# Minibinder variants against a MafI family immunity protein

The target is a MafI family immunity protein from Pseudomonadota.

Target sequence: MFANRIREFGKAFEGRLEPFLLEGALDYINFNEEPLAFEILCEHICEYDVQLSQTEYDEAIALAKHMGLDVLDVPYKHLTSLIV

Starting binder sequence: SIELERLSKMAAQIVERFLKIVGNRWTDKAEMRRAVNALLEEVDELIEESQEQIEIEEGKGGEDPELLQNFQIIHGMANNIRKDLQMMLAQ

Here is the predicted structure of the unmutated complex.
Amino acid sequence: MFANRIREFGKAFEGRLEPFLLEGALDYINFNEEPLAFEILCEHICEYDVQLSQTEYDEAIALAKHMGLDVLDVPYKHLTSLIV
Amino acid sequence: SIELERLSKMAAQIVERFLKIVGNRWTDKAEMRRAVNALLEEVDELIEESQEQIEIEEGKGGEDPELLQNFQIIHGMANNIRKDLQMMLAQ
């Protein structure tokens, strides 16, 4: 359902997040935990202050909304501070 | 299956608690360790119970392969959460 979109979103962070953090988050997709994978990935982005393009931010918010996640809550509310 | 429904509910509760732990900006390491260890107890229970159901289904000779797969997915997810929680304790 969202697995391919989440993986494509995560691909943008190769070289900007340690591979074990990126792969560790995406592994949850393999267990039918797509929202968990995405939320952990966004937690890593916030924790390591990874800078986001507007396009990356827009995709993150679109994915969160599509999966029924609360974009006004942690970690998504903090993503705005990372847009460059 | 009644067993799958029960373990799936248990898994969902664990995932919800896990996300709260990961999302918290802990300032008290002892408090973090208590929360992580409390969840590890539940995770270990889910691992044990899902493994038990896997063994039951394998003992049926592949009669319901989709049910077996669902228990295997729960088991794998729980082990992945356990790994992440243990990494937090190692920090």
């Amino acid at each position: 359902m969202f697995a391919n979109r989440i993986r494509e979103f995560g691909k943008a962070f190769e070289g900007r997040l340690e591979p074990f953090l990126l792969e560790g988050a995406l592994d949850y997709i393999n267990f039918n935990e797509e929202p968990l994978a995405f939320e952990i990935l966004c937690e890593h982005i916030c924790e390591y202050d990874v800078q986001l393009s507007q396009t990356e931010y827009d995709e993150a918010i679109a994915l969160a909304k599509h999966m029924g996640l609360d974009v006004l809550d942690v970690p998504y509310k903090h993503l705005t501070s990372l847009i460059v | 299956s009644i067993e799958l429904e029960r373990l799936s509910k248990m898994a969902a509760q664990i995932v919800e608690r896990f996300l709260k732990i990961v999302g918290n900006r802990w300032t008290d390491k002892a408090e973090m360790r208590r929360a992580v260890n409390a969840l590890l107890e539940e995770v270990d229970e889910l691992i044990e119970e899902s493994q038990e159901q896997i063994e039951i289904e394998e003992g049926k000779g592949g009669e319901d392969p989709e049910l077996l797969q669902n228990f295997q997915i729960i088991h794998g997810m729980a082990n992945n959460i356990r790994k992440d929680l243990q990494m937090m304790l190692a920090q």

All structures and binding outcomes here are computed predictions, not experimental measurements.

## The helices facing target Phe31 and Ile40

The binder replacement Gly76→Glu makes the starting design far less likely to bind, by the model. In this first parent, Gly76 on helix 3 just grazes target Phe31, and the mutant has no reliable bound pose. There may be too little room beside the ring for glutamate.

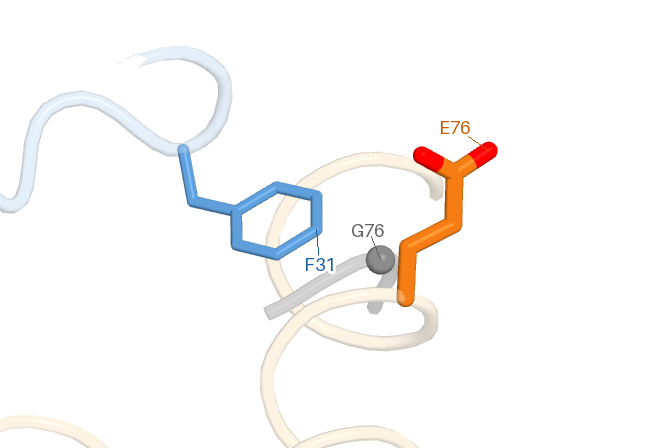
Gly76→Glu beside target Phe31, with the old residue in gray, the new one in orange and the target's in blue. Each close-up shows one of several predicted models, with close polar atoms joined by dashes; the description keeps to bonds found in a majority of the models.

Phe18→Leu + Asn80→Asp underperforms badly in silico. The parent's Phe18, on helix 1, rests on target Leu36 and Ile40, while its Asn80, on helix 3, lies against target Tyr28 and Phe31 and makes a backbone hydrogen bond with Tyr28. The mutant cannot be placed with confidence. A smaller side chain at 18 or a negative charge near target Asp27 could be responsible.

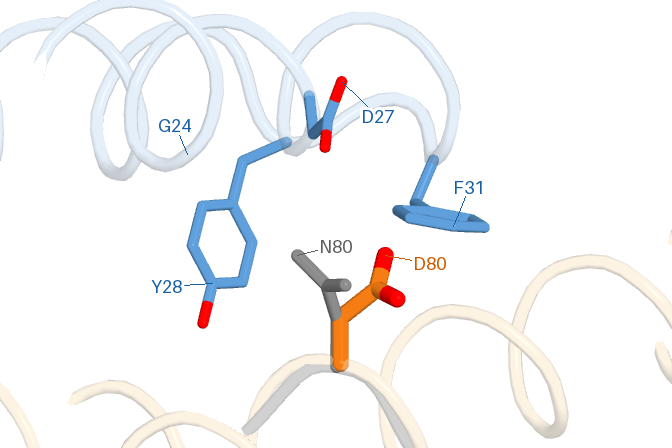
Asn80→Asp, laid onto the parent's pose, with target Gly24, Asp27, Tyr28 and Phe31.

With Gly76→Ile, the model rates binding as far less likely. Glycine's light touch on target Phe31 again gives way to an uncertain pose. Since hydrophobic and charged side chains both do poorly, bulk is the probable problem.

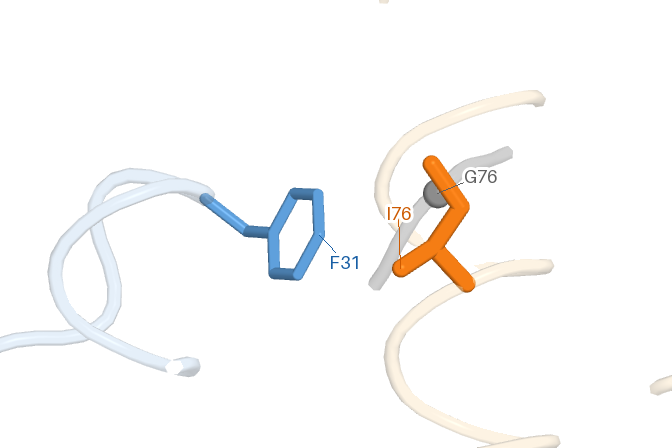
Gly76→Ile beside target Phe31.

Phe18→Ile + Val22→Lys underperforms in silico, so the starting design remains the parent. Ile18 gives up phenylalanine's packing on target Leu36 and Ile40 and only brushes target Tyr28. A turn along helix 1, Lys22 meets target Ile40, whereas valine met Glu43. This hydrophobic patch may be less well covered, though either replacement could account for the loss.

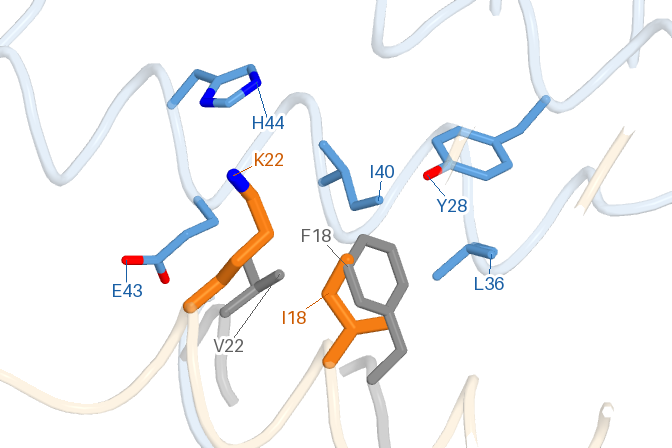
Phe18→Ile + Val22→Lys with target Tyr28, Leu36, Ile40 and Glu43.

## Helix 3 along target Gly24 to Phe31

Lys83→Arg outperforms the parent in silico and is carried forward. Lysine scarcely reaches target Asp27, but arginine forms a salt bridge with it, lies against target Gly24 and hydrogen-bonds to that glycine's backbone. The broad guanidinium group seems able to serve an acid and a backbone carbonyl at once. Binder Val22 also shifts from target Glu43 to Ile40.

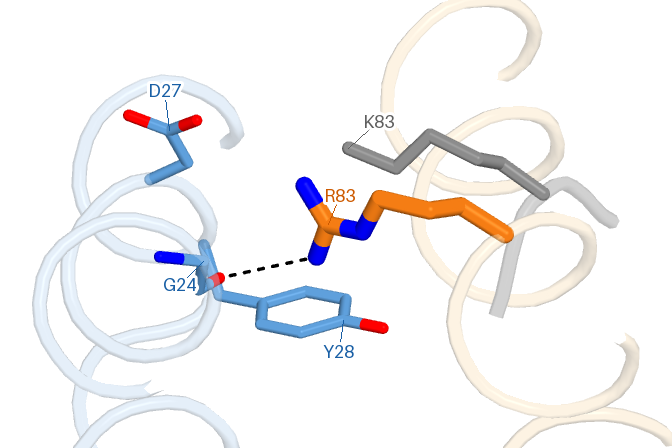
Lys83→Arg with target Gly24, Asp27 and Tyr28.

Adding Ile73→Asp + Asn80→Val gives a mutant that is far more likely to bind, by the model, and it becomes the parent. Asp73, on helix 3, keeps isoleucine's contact with target Phe31. Val80 stays against target Tyr28 and Phe31 but lacks the backbone hydrogen bond. Binder Val22 regains target Glu43, and binder Met77 trades target Phe31 for Leu36. A nonpolar residue at 80 plausibly suits the aromatic rings, but neither replacement is tested alone.

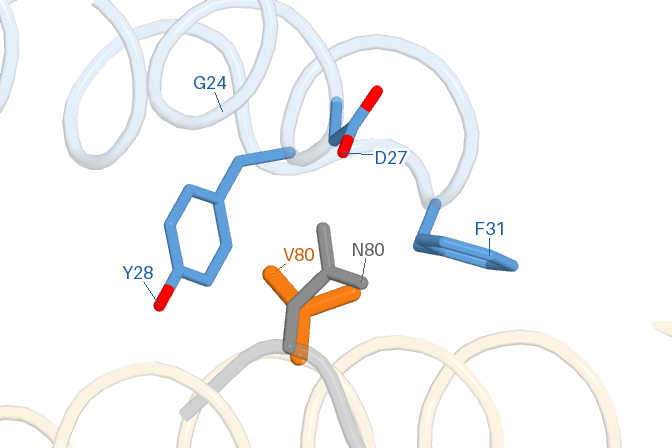
Asn80→Val with target Gly24, Asp27, Tyr28 and Phe31.

Gln72→Ile + Val80→Leu outperforms that parent in silico, and both replacements are kept. Position 72 on helix 3 only skims target Phe31 before and after. Leu80 holds target Tyr28 and Phe31, extends to Asp27 and restores the backbone hydrogen bond with Tyr28. Its longer reach may outweigh binder Val22 leaving target Ile40 and binder Met77 leaving target Leu36, although Ile72 could also contribute.

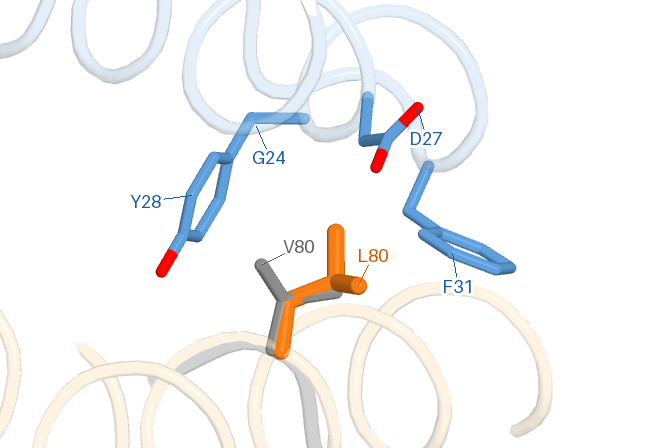
Val80→Leu with target Gly24, Asp27, Tyr28 and Phe31.

## Across helix 1, the loop and helix 3

Leu19→Arg performs about as well as the parent in silico and is not adopted. Like leucine, arginine at this helix 1 site lies on target Leu36 and Glu39. It adds a salt bridge with Glu39, while binder Met77 loses target Tyr28. The charge pair may do little more than repay the cost of shedding water.

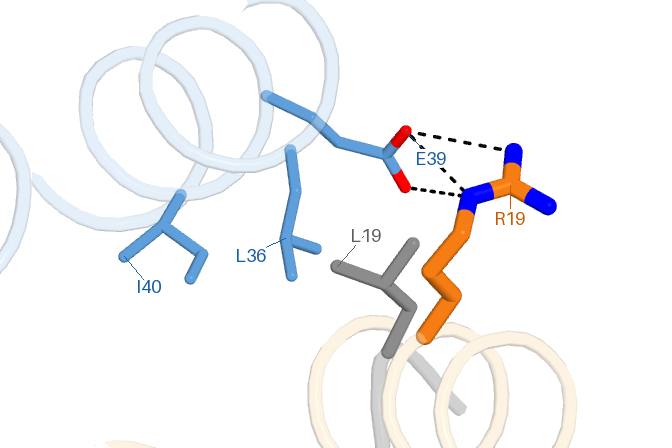
Leu19→Arg with target Leu36, Glu39 and Ile40.

By the model, Arg25→Pro + Leu80→Met is far less likely to bind. The binder's loop residue Arg25 lightly touches target Glu43, Cys46 and Glu47, whereas proline makes no lasting contact. Met80 reproduces leucine's interactions, so the contacts explain little. Proline may constrain the loop, or flexible methionine may cost more to hold in place.

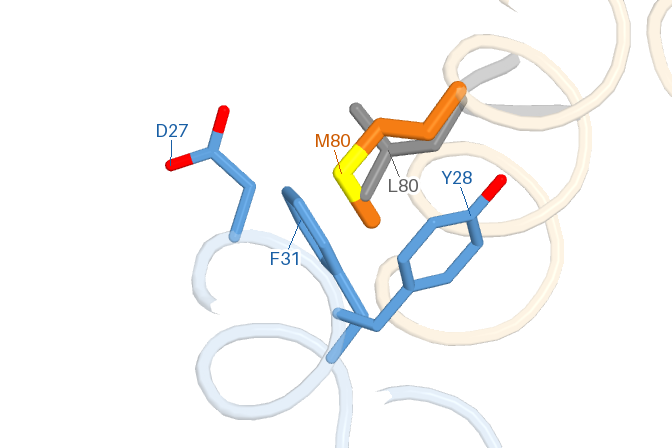
Leu80→Met with target Asp27, Tyr28 and Phe31.

Asp73→Ser + Gly76→Trp underperforms by a wide margin in silico. Trp76 settles against target Phe31, but Ser73 lets go of it. Binder Val22, Met77 and Leu80 lose target Glu43, Tyr28 and Asp27, respectively. In exchange, binder Leu19 reaches target Ile40, and binder Arg25 gains a hydrogen bond to the backbone of target Cys46 and a salt bridge with Asp49. The rearrangement suggests that bulk at 76 displaces helix 3.

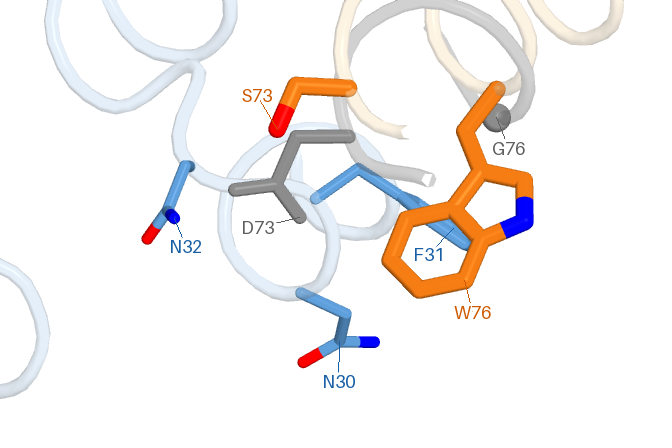
Asp73→Ser + Gly76→Trp with target Asn30, Phe31 and Asn32.

Leu19→Lys leaves the modelled likelihood of binding about the same, and the parent stays. Lysine keeps the packing on target Leu36 and Glu39 and forms a salt bridge with the latter. As with arginine, the complementary charge brings no evident benefit.

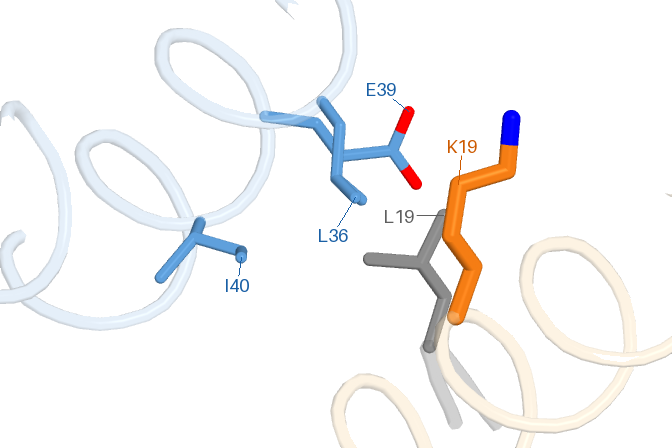
Leu19→Lys with target Leu36, Glu39 and Ile40.

The mutant Arg25→Lys + Leu80→Glu is far less likely to bind, by the model. Lys25 retains only a faint contact with target Glu47. Glu80 still lies on target Tyr28 and Phe31, but brings a negative charge close to Asp27. Binder Arg83 loses its hydrogen bond to target Gly24, while binder Met77 gains target Leu36. Repulsion at 80 is a likely cause, though the loop replacement may share the blame.

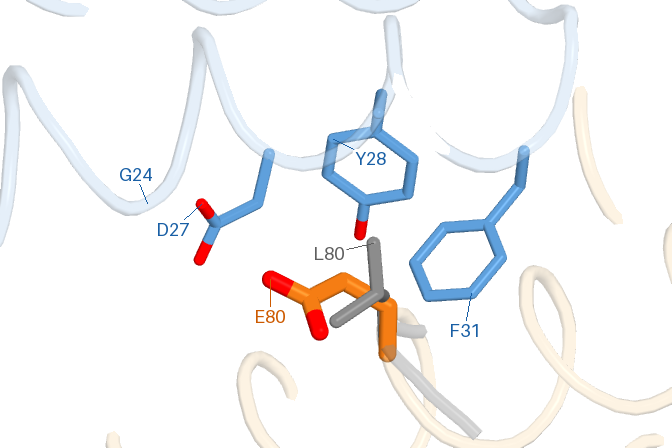
Leu80→Glu with target Gly24, Asp27, Tyr28 and Phe31.

In silico, Asp73→Leu + Arg83→Leu heavily underperforms the parent. Leu73 keeps target Phe31 and adds Asn32, but Leu83 has no stable partner, and binder Val22 leaves target Glu43. Losing arginine's salt bridge to target Asp27 and hydrogen bond to Gly24 probably outweighs any extra packing.

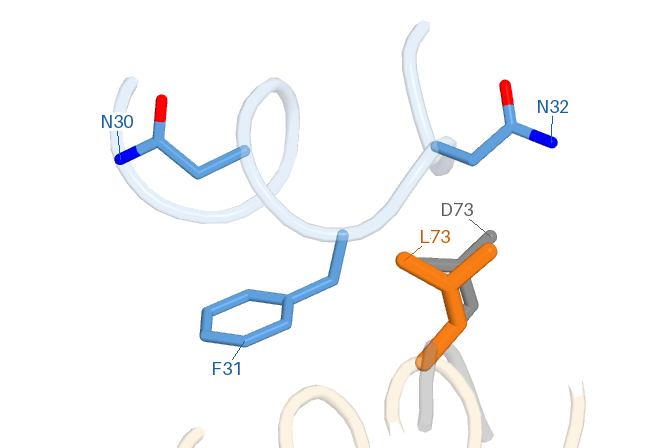
Asp73→Leu with target Asn30, Phe31 and Asn32.

Arg25→Tyr + Met77→Leu makes binding far less likely, by the model. Tyr25 lies against target Val74 and His78 rather than the acidic residues that arginine approaches. Leu77, on helix 3, meets target Tyr28 and Glu33 just as methionine does. The contacts offer no clear cause, though the lost loop charge or leucine's branched shape may matter.

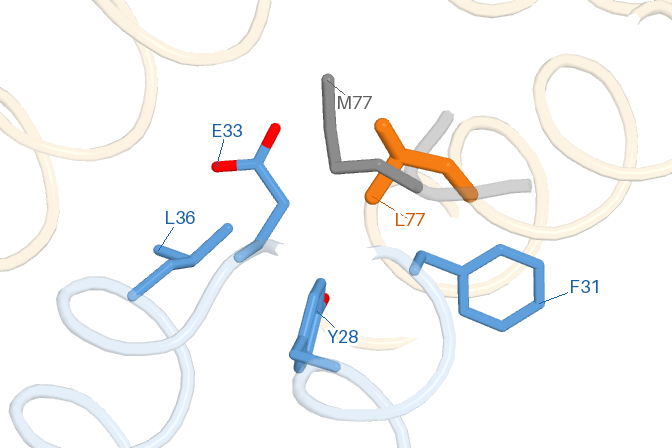
Met77→Leu with target Tyr28, Phe31, Glu33 and Leu36.

## Helix 1 along target Leu36 to His44

Phe18→Arg + Gly23→Ala roughly matches the parent in silico and is not carried forward. Arg18 preserves the packing on target Ile40 and adds a salt bridge with Glu43. Position 23 swaps a glancing contact with target Glu43 for one with Val74, and binder Leu19 loses target Leu36. Gains and losses may cancel, and a ring at 18 appears dispensable here.

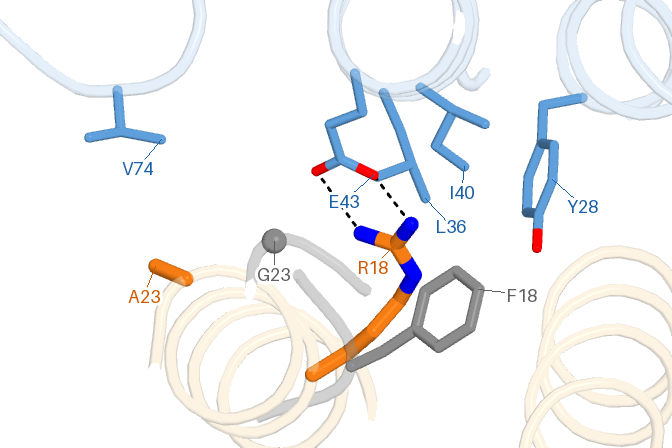
Phe18→Arg + Gly23→Ala with target Leu36, Ile40, Glu43 and Val74.

With Leu19→Tyr + Val22→Tyr, the design is less likely to bind, by the model. Tyr19 keeps target Glu39 but loses Leu36. Tyr22 leaves target Glu43 to rest on His44 and hydrogen-bond with it, and binder Met77 parts from target Tyr28. The rings may be too large for helix 1 to sit as before.

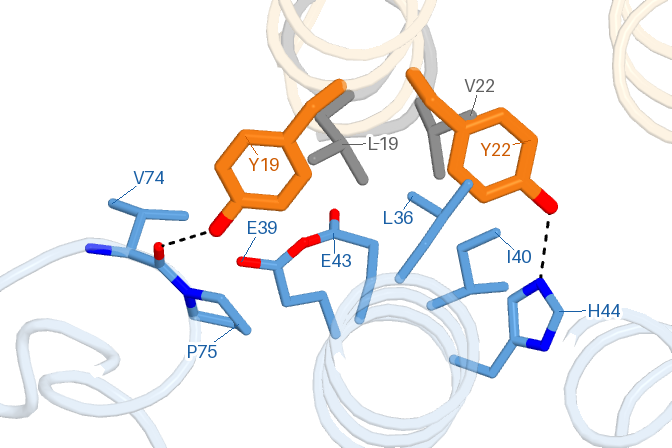
Leu19→Tyr + Val22→Tyr with target Leu36, Glu39, Glu43 and His44.

Leu19→Glu comes out about level with the parent in silico, so leucine stays. Glutamate maintains the packing on target Leu36 and Glu39 despite sharing the latter's charge. Since leucine, arginine, lysine and glutamate fare alike, packing by the side chain's carbon atoms seems to matter more here than charge.

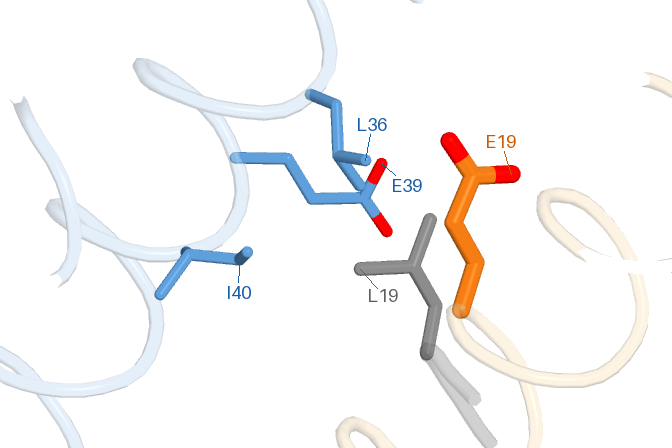
Leu19→Glu with target Leu36, Glu39 and Ile40.

## The whole interface

The best design carries Gln72→Ile + Ile73→Asp + Asn80→Leu + Lys83→Arg. It far outperforms the starting design in silico, and its interface is predicted with confidence.

Final binder sequence: SIELERLSKMAAQIVERFLKIVGNRWTDKAEMRRAVNALLEEVDELIEESQEQIEIEEGKGGEDPELLQNFIDIHGMANLIRRDLQMMLAQ

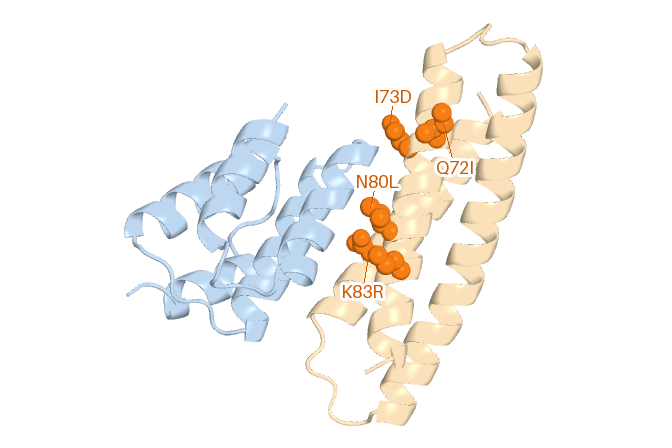
The final complex, with the target in pale blue, the binder in pale orange and side chains that differ from the start as orange spheres.

On binder helix 3, the predictions favor glycine at 76 beside target Phe31 and arginine at 83 for target Gly24 and Asp27. Paired replacements also point to a branched nonpolar residue such as leucine at 80, against target Tyr28 and Phe31. Around these, binder Asp73 meets target Phe31, binder Met77 and Ile81 cover target Tyr28, binder Asp84 hydrogen-bonds to that tyrosine, and binder Met87 rests on target Phe20.

On helix 1, they favor side chains that can pack along target Leu36, Glu39, Ile40 and Glu43, as binder Val15, Phe18, Leu19 and Val22 do. Added salt bridges there bring no predicted gain.

The predictions argue most directly against bulk at binder position 76. On the weaker evidence of paired replacements, they also disfavor an acid at 80, leucine at 83, tyrosines at both 19 and 22, and replacing Arg25 in the loop.